The binder covered a patch of strands and adjoining loops on a DUF4926 domain-containing protein from Chitinophagales. This surface mixed aliphatic and aromatic side chains with several glutamates and threonines.

Target sequence: MYLYYSLPNMIKALERVYLLEDLTGTAFVKGDVGTVVAVYPNQKGYEVEFFALDGTSLGVETVLAHQVQSANGIKKVLHIDIAA

The starting design was a minibinder of 94 residues: SRLVKKLEELLNSEDENIRKVAAVALKVVKENKLDKIDEENPAPLTFSVEALPVRGYYLVSFELGDKIYGFLIRVVDGVASVVEKKGNPVVEFN

Computed backbone of the complex, before any changes:
């Protein structure tokens, strides 16, 4: 048992998520962002809709809980090391 | 099967979209033998048809023992259909 740990965030419908790994058999890869359309009981998995840059739906795929992470806690990092 | 009976009850829903979803779901259940899985398993059935916050999407899911089954239906312009995916639209979790 760890002295310090965080509970997993609850992923909900309408939440943005991103892939932690490629989805084998699909066109979707690690880092792709989607919107959760459904949550299966006990957080076993999700139905995620993916979009092209123009907002067109690319389809829905089922993911396991370990394959995605919430994008809600990720802030855009404007890292301006380019001044070097 | 208990699953078929619950879906047949939803064919009488006052909500037109739920009636359409139930009809499509009955087809999915029979095509994938989910009614046989239900009949062969004495565990209690937990069943749900849920209108989702994303417009037009419905989740049909049920739990038998420690397994969860489900599939997604979308209603567009009054037409209900199974949401297609690369794999089998019916999912199973342990």
């Amino acid at each position: 048992m760890y002295l310090y740990y965080s509970l997993p965030n609850m992923i909900k419908a309408l939440e943005r998520v991103y892939l932690l790994e490629d989805l084998t058999g699909t066109a979707f890869v690690k880092g792709d962002v989607g919107t959760v359309v459904a949550v299966y009981p006990n957080q076993k998995g999700y139905e995620v809709e993916f979009f092209a840059l123009d907002g067109t739906s690319l389809g829905v795929e089922t993911v396991l809980a370990h394959q995605v992470q919430s994008a809600n806690g990720i802030k855009k990092v404007l890292h301006i090391d380019i001044a070097a | 099967s208990r699953l078929v009976k619950k879906l047949e009850e939803l064919l009488n829903s006052e909500d037109e979209n739920i009636r359409k979803v139930a009809a499509v779901a009955l087809k999915v259940v029979k095509e994938n033998k989910l009614d046989k899985i239900d009949e062969e398993n004495p565990a209690p059935l937990t069943f749900s048809v849920e209108a989702l916050p994303v417009r037009g999407y419905y989740l049909v899911s049920f739990e038998l023992g420690d397994k969860i089954y489900g599939f997604l239906i979308r209603v567009v312009d009054g037409v209900a259909s199974v949401v297609e995916k690369k794999g089998n639209p019916v999912v199973e979790f342990n």

All structures and changes in binding came from computation, and none was measured. Every mutation was made in the binder, and each mutant was built from and compared with the reference, meaning the best design up to that point.

In the G70M and K85R mutant, the predicted bond with the target was far weaker than in the starting design. G70, on the binder's third strand, had only grazed the target's Y40. The loop residue K85 had formed a salt bridge with the target's E47, donated a hydrogen bond to its T62 and rested against its E61. Both replacements added bulk, but the mutant could not be placed reliably on the target, and neither could be blamed alone.

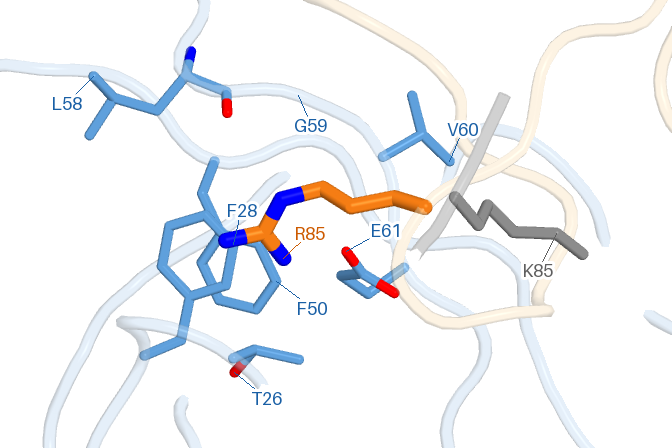
K85R, with the mutant laid onto the earlier pose near target residues T26, V60 and E61; close-ups show the old side chain in gray, the new one in orange and the target in blue. Each close-up shows one of several predicted models, with close polar atoms joined by dashes; only those that persist from model to model count as bonds in the text.

When it came to L59I with K85R, predicted binding got far worse. On the second strand, I59 met the target's A38 and Y40 as leucine had. R85 kept the salt bridge and hydrogen bond but left the target's E61, which also lost its backbone hydrogen bond with binder K86. Although binder Y57 gained a hydrogen bond to target E49, the larger arginine head may have unsettled the loop. A cost from isoleucine remained possible too.

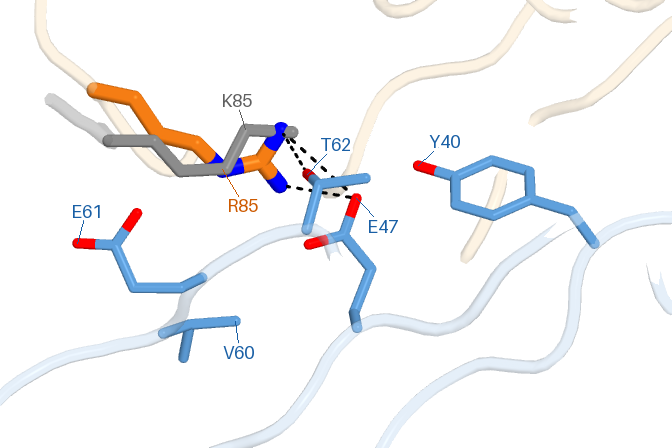
K85R beside target residues E47, E61 and T62.

With Y57P and F71M in place, the target was engaged far worse in the model than by the reference, and no dependable arrangement emerged. Binder Y57 had lain at the fringe of the target's V37, E49 and V60, and binder F71 at the fringe of its Y40. Both sat in strands, so the binder's own sheet may have suffered, particularly as proline lacks the amide hydrogen used in strand pairing.

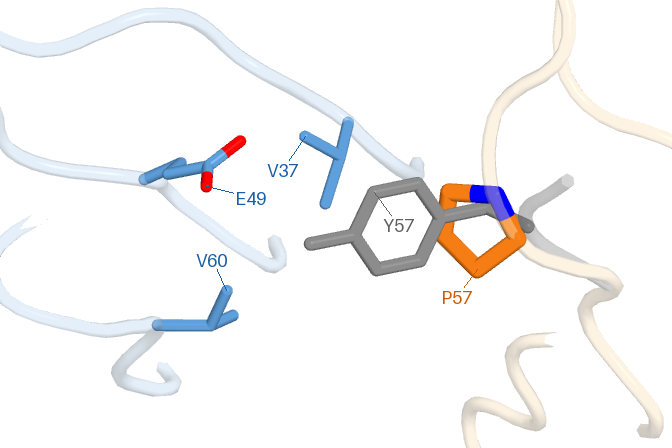
Y57P, with the mutant laid onto the earlier pose near target residues V37, E49 and V60.

The L52F mutant had a stronger predicted bond with the target than the reference did. Leucine on the first strand had reached only the target's A38, whereas phenylalanine spread over A13, V37, A38 and V39. A broad ring plausibly suited this patch of small nonpolar side chains. The neighboring binder loop changed partners as well: P53 left the target's A13 and L14, and V54 left its V37. Binder R55 gained a salt bridge with target E49 and contact with target F51, while binder Y57 hydrogen-bonded to the same glutamate. L52F was carried forward in the new reference.

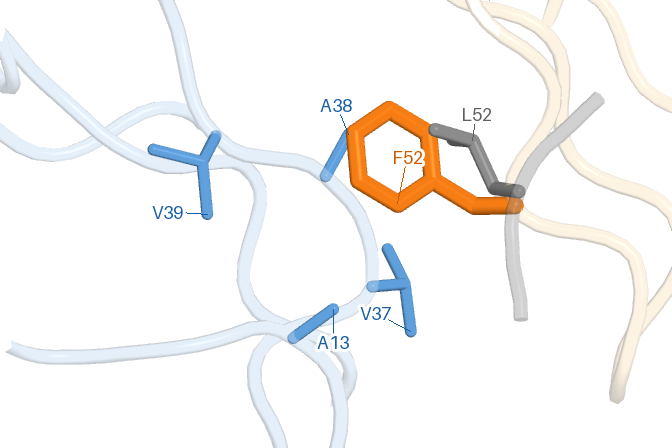
L52F beside target residues A13, V37, A38 and V39.

For E50D with E84D, predicted binding got far worse, and the complex could not be modelled with confidence. Binder E50, on the first strand, had just brushed the target's V39, and binder E84, in a loop, its V60. Each mutation kept the charge and shortened the side chain. Such faint contacts did not explain the loss.

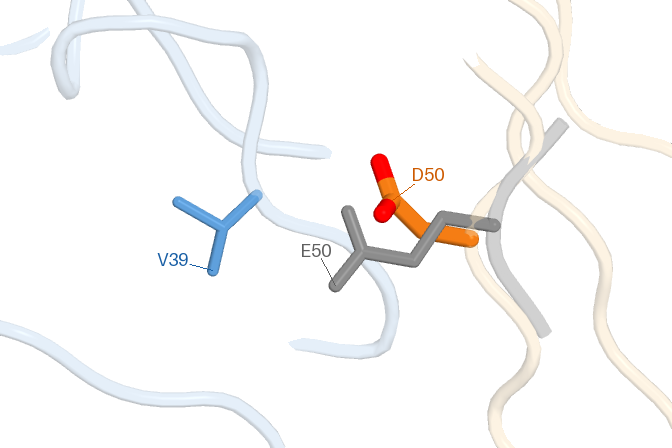
E50D, with the mutant laid onto the earlier pose near target residue V39.

With F52L and E92T in place, the target was predicted to be engaged worse than by the reference. Leucine again reached only the target's A38. Binder P53 and V54 recovered their old contacts, while binder R55 lost the target's E49 and F51. Position 92, on the fifth strand, had no lasting contact in either form, so removal of the ring was the likelier cause.

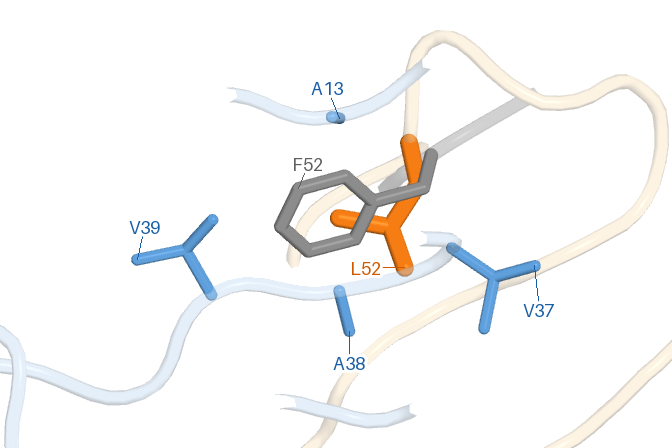
F52L beside target residues A13, V37, A38 and V39.

In the K85Y mutant, the computed bond with the target was far weaker than in the reference. Tyrosine gave up the salt bridge with the target's E47 and the hydrogen bond to its T62, and only skimmed E61 and T62. As the sole mutation, it suggested that a rigid, neutral ring could not stand in for a flexible, charged lysine on this acidic stretch.

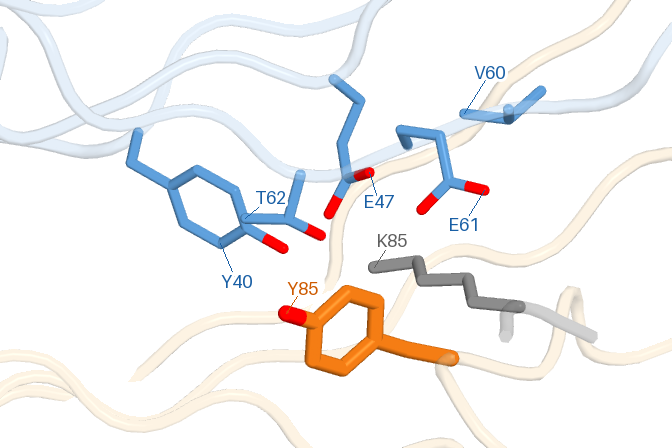
K85Y beside target residues E47, E61 and T62.

When it came to S61Y with K86A, predicted binding got better. On the binder's second strand, Y61 lay against the target's P41 as serine had, offering the kind of aromatic face that often stacks well on proline. In the loop, A86 lost lysine's contact with the target's G25 but kept T26 and the backbone hydrogen bond to E61, which needs no particular side chain. No new partners appeared, and the gain could not be assigned to either mutation. Both joined F52 in the new reference.

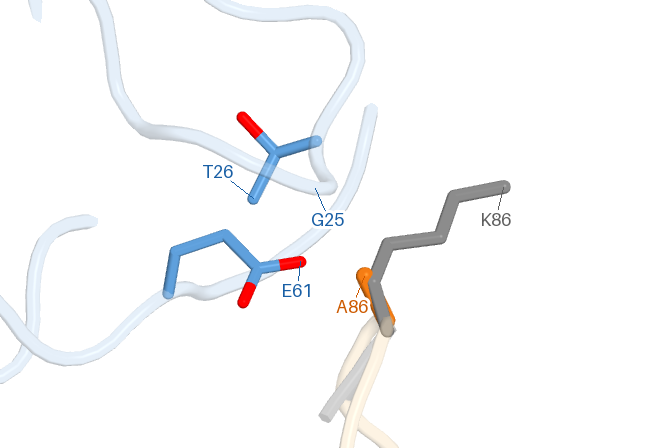
K86A beside target residues G25, T26 and E61.

With K85Y placed in this reference, the target was engaged far worse in the prediction. The lysine had been lying along the target's V60 and E61 while bonding to its E47 and T62. With tyrosine there was no trustworthy placement of the binder, so the mutations at 61 and 86 had evidently not made the lysine dispensable.

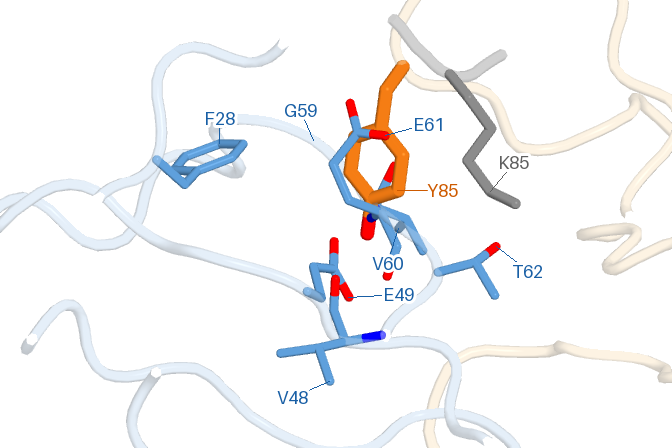
K85Y, with the mutant laid onto the earlier pose near target residues V60, E61 and T62.

The F52L and G87N mutant had a weaker predicted bond with the target than the reference did. In the loop, N87 added a hydrogen bond to the backbone of target T24, where glycine had made no regular contact. Leucine, however, shrank the footprint of position 52 to the target's A38, and binder V54, R55 and Y57 lost nonpolar contact with target L14, F51 and E49, respectively. The new hydrogen bond apparently did not make up for the missing ring.

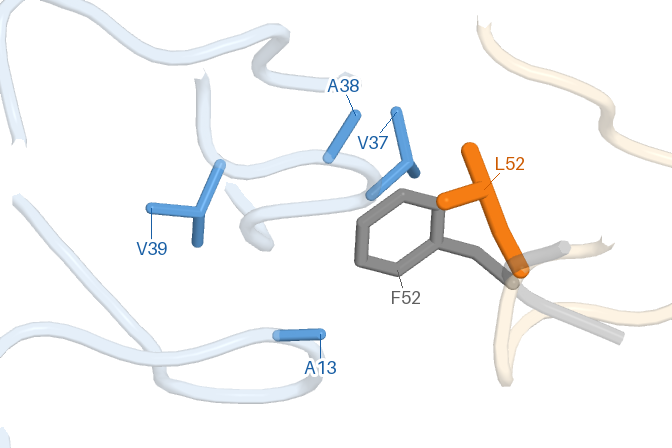
F52L beside target residues A13, V37, A38 and V39.

For N94Q, predicted binding stayed about where it was, and the reference was retained. The binder's last residue hydrogen-bonded to the target's K44 through backbone in both forms, which probably explained why a longer side chain mattered little.

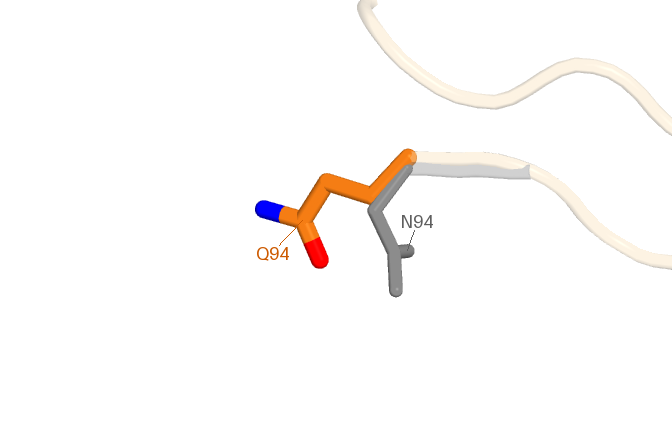
N94Q, with no target residue close enough to be drawn.

With K85I in place, the modelled target was engaged far worse than by the reference. Isoleucine touched the target's E61 and T62 but lost V60, and it could supply neither the salt bridge to E47 nor the hydrogen bond to T62. Binder A86 also lost the target's T26 and its backbone bond with E61. Nonpolar contact alone seemed unable to hold this loop against the target.

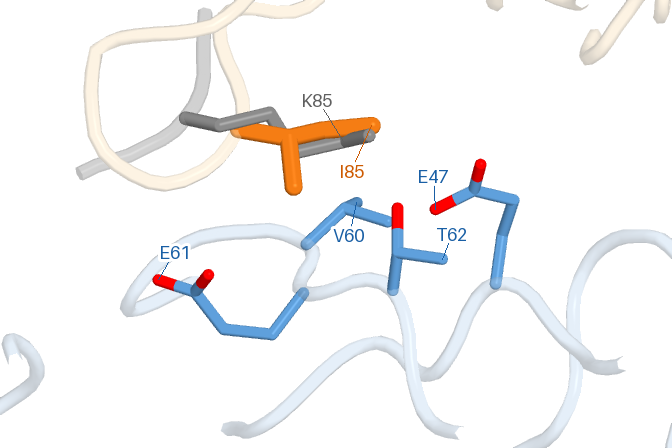
K85I beside target residues E47, V60, E61 and T62.

In the E63V mutant, the predicted bond with the target was about as strong as in the reference. The glutamate, on the second strand, had been marginally in reach of the target's P41 and N42, and valine made no persistent contact. This peripheral charge appeared to contribute little, and the mutation was not kept.

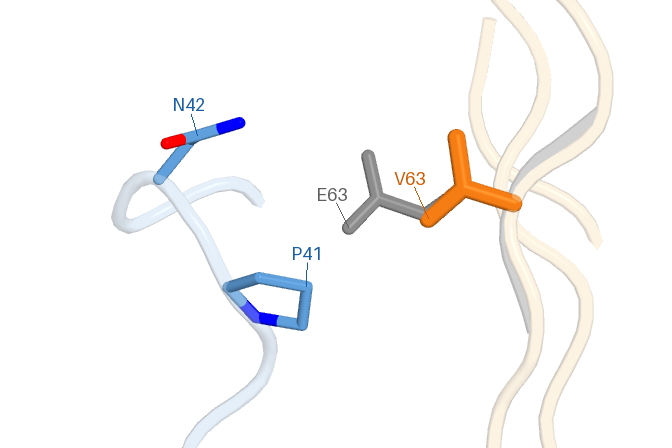
E63V beside target residues P41 and N42.

When it came to G70N, predicted binding got far worse. Asparagine pressed against the target's Y40 and hydrogen-bonded to it, where glycine had hardly reached it. Meanwhile binder I68 lost target P41, binder K85 lost its contact with target E61, and binder A86 lost target T26. Glycine probably left room for Y40, and filling that space may have pushed the surfaces apart. The earlier mutant containing G70M fitted this reading, though it could not confirm it.

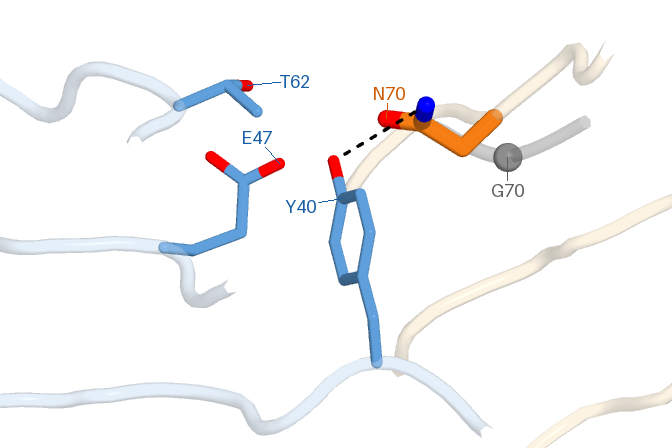
G70N beside target residues Y40, E47 and T62.

With Y61N and F93Y in place, predicted engagement of the target was far worse than by the reference. Binder N61 still met the target's P41, although binder I68 no longer did. On the fifth strand, F93 had nestled among the target's Y40, K44, G45, T62 and L64, but tyrosine retained only K44. The added hydroxyl may have been too large or too polar for that pocket, and losing the ring at 61 may also have counted.

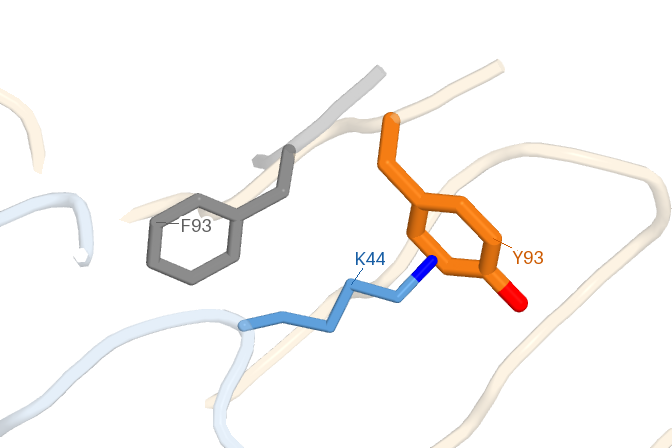
F93Y beside target residue K44, with the old binder laid onto the new pose.

In the A86F and F93D mutant, the computed bond with the target was far weaker than in the reference, and no convincing complex was found. A86F put a large ring where the binder's loop met the target's T26 and E61. F93D replaced the ring between the target's Y40 and L64 with a short, charged side chain that would be costly to bury. Either could have been responsible.

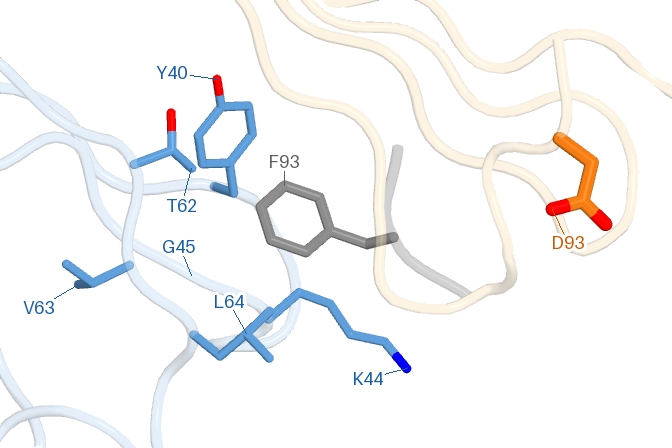
F93D, with the mutant laid onto the earlier pose near target residues Y40, K44, T62 and L64.

The best design overall carried L52F, S61Y and K86A. Its interface was modelled with confidence, and it was predicted to bind far better than the starting design.

Final sequence: SRLVKKLEELLNSEDENIRKVAAVALKVVKENKLDKIDEENPAPLTFSVEAFPVRGYYLVYFELGDKIYGFLIRVVDGVASVVEKAGNPVVEFN

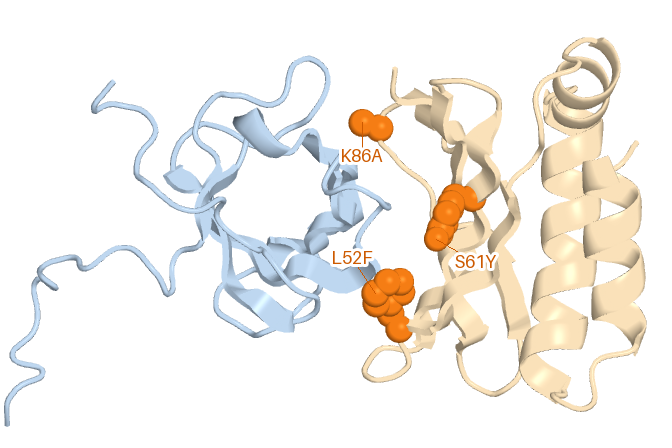
The final complex, with the target in pale blue, the binder in pale orange and the side chains that differ from the start as orange spheres.

The predictions favored phenylalanine at binder position 52, covering the target's A13 and V37 to V39, with binder R55 and Y57 bonding to target E49 alongside it. They favored lysine at 85, reaching the target's E47 and T62, and glycine at 70, leaving space for its Y40. Phenylalanine at 93, in the pocket by the target's Y40 and L64, also appeared important, although it was only ever changed with another residue. Tyrosine at 61, against the target's P41, and alanine at 86 were favored as a pair. Binder positions 63 and 94 tolerated the mutations tried.

The predictions argued against a neutral residue at 85, a return to leucine at 52 and an added side chain at 70, even one that made a hydrogen bond. With less certainty, because the evidence came from double mutants, they disfavored arginine at 85, polar groups at 93, proline at 57 and shortening both glutamates at 50 and 84.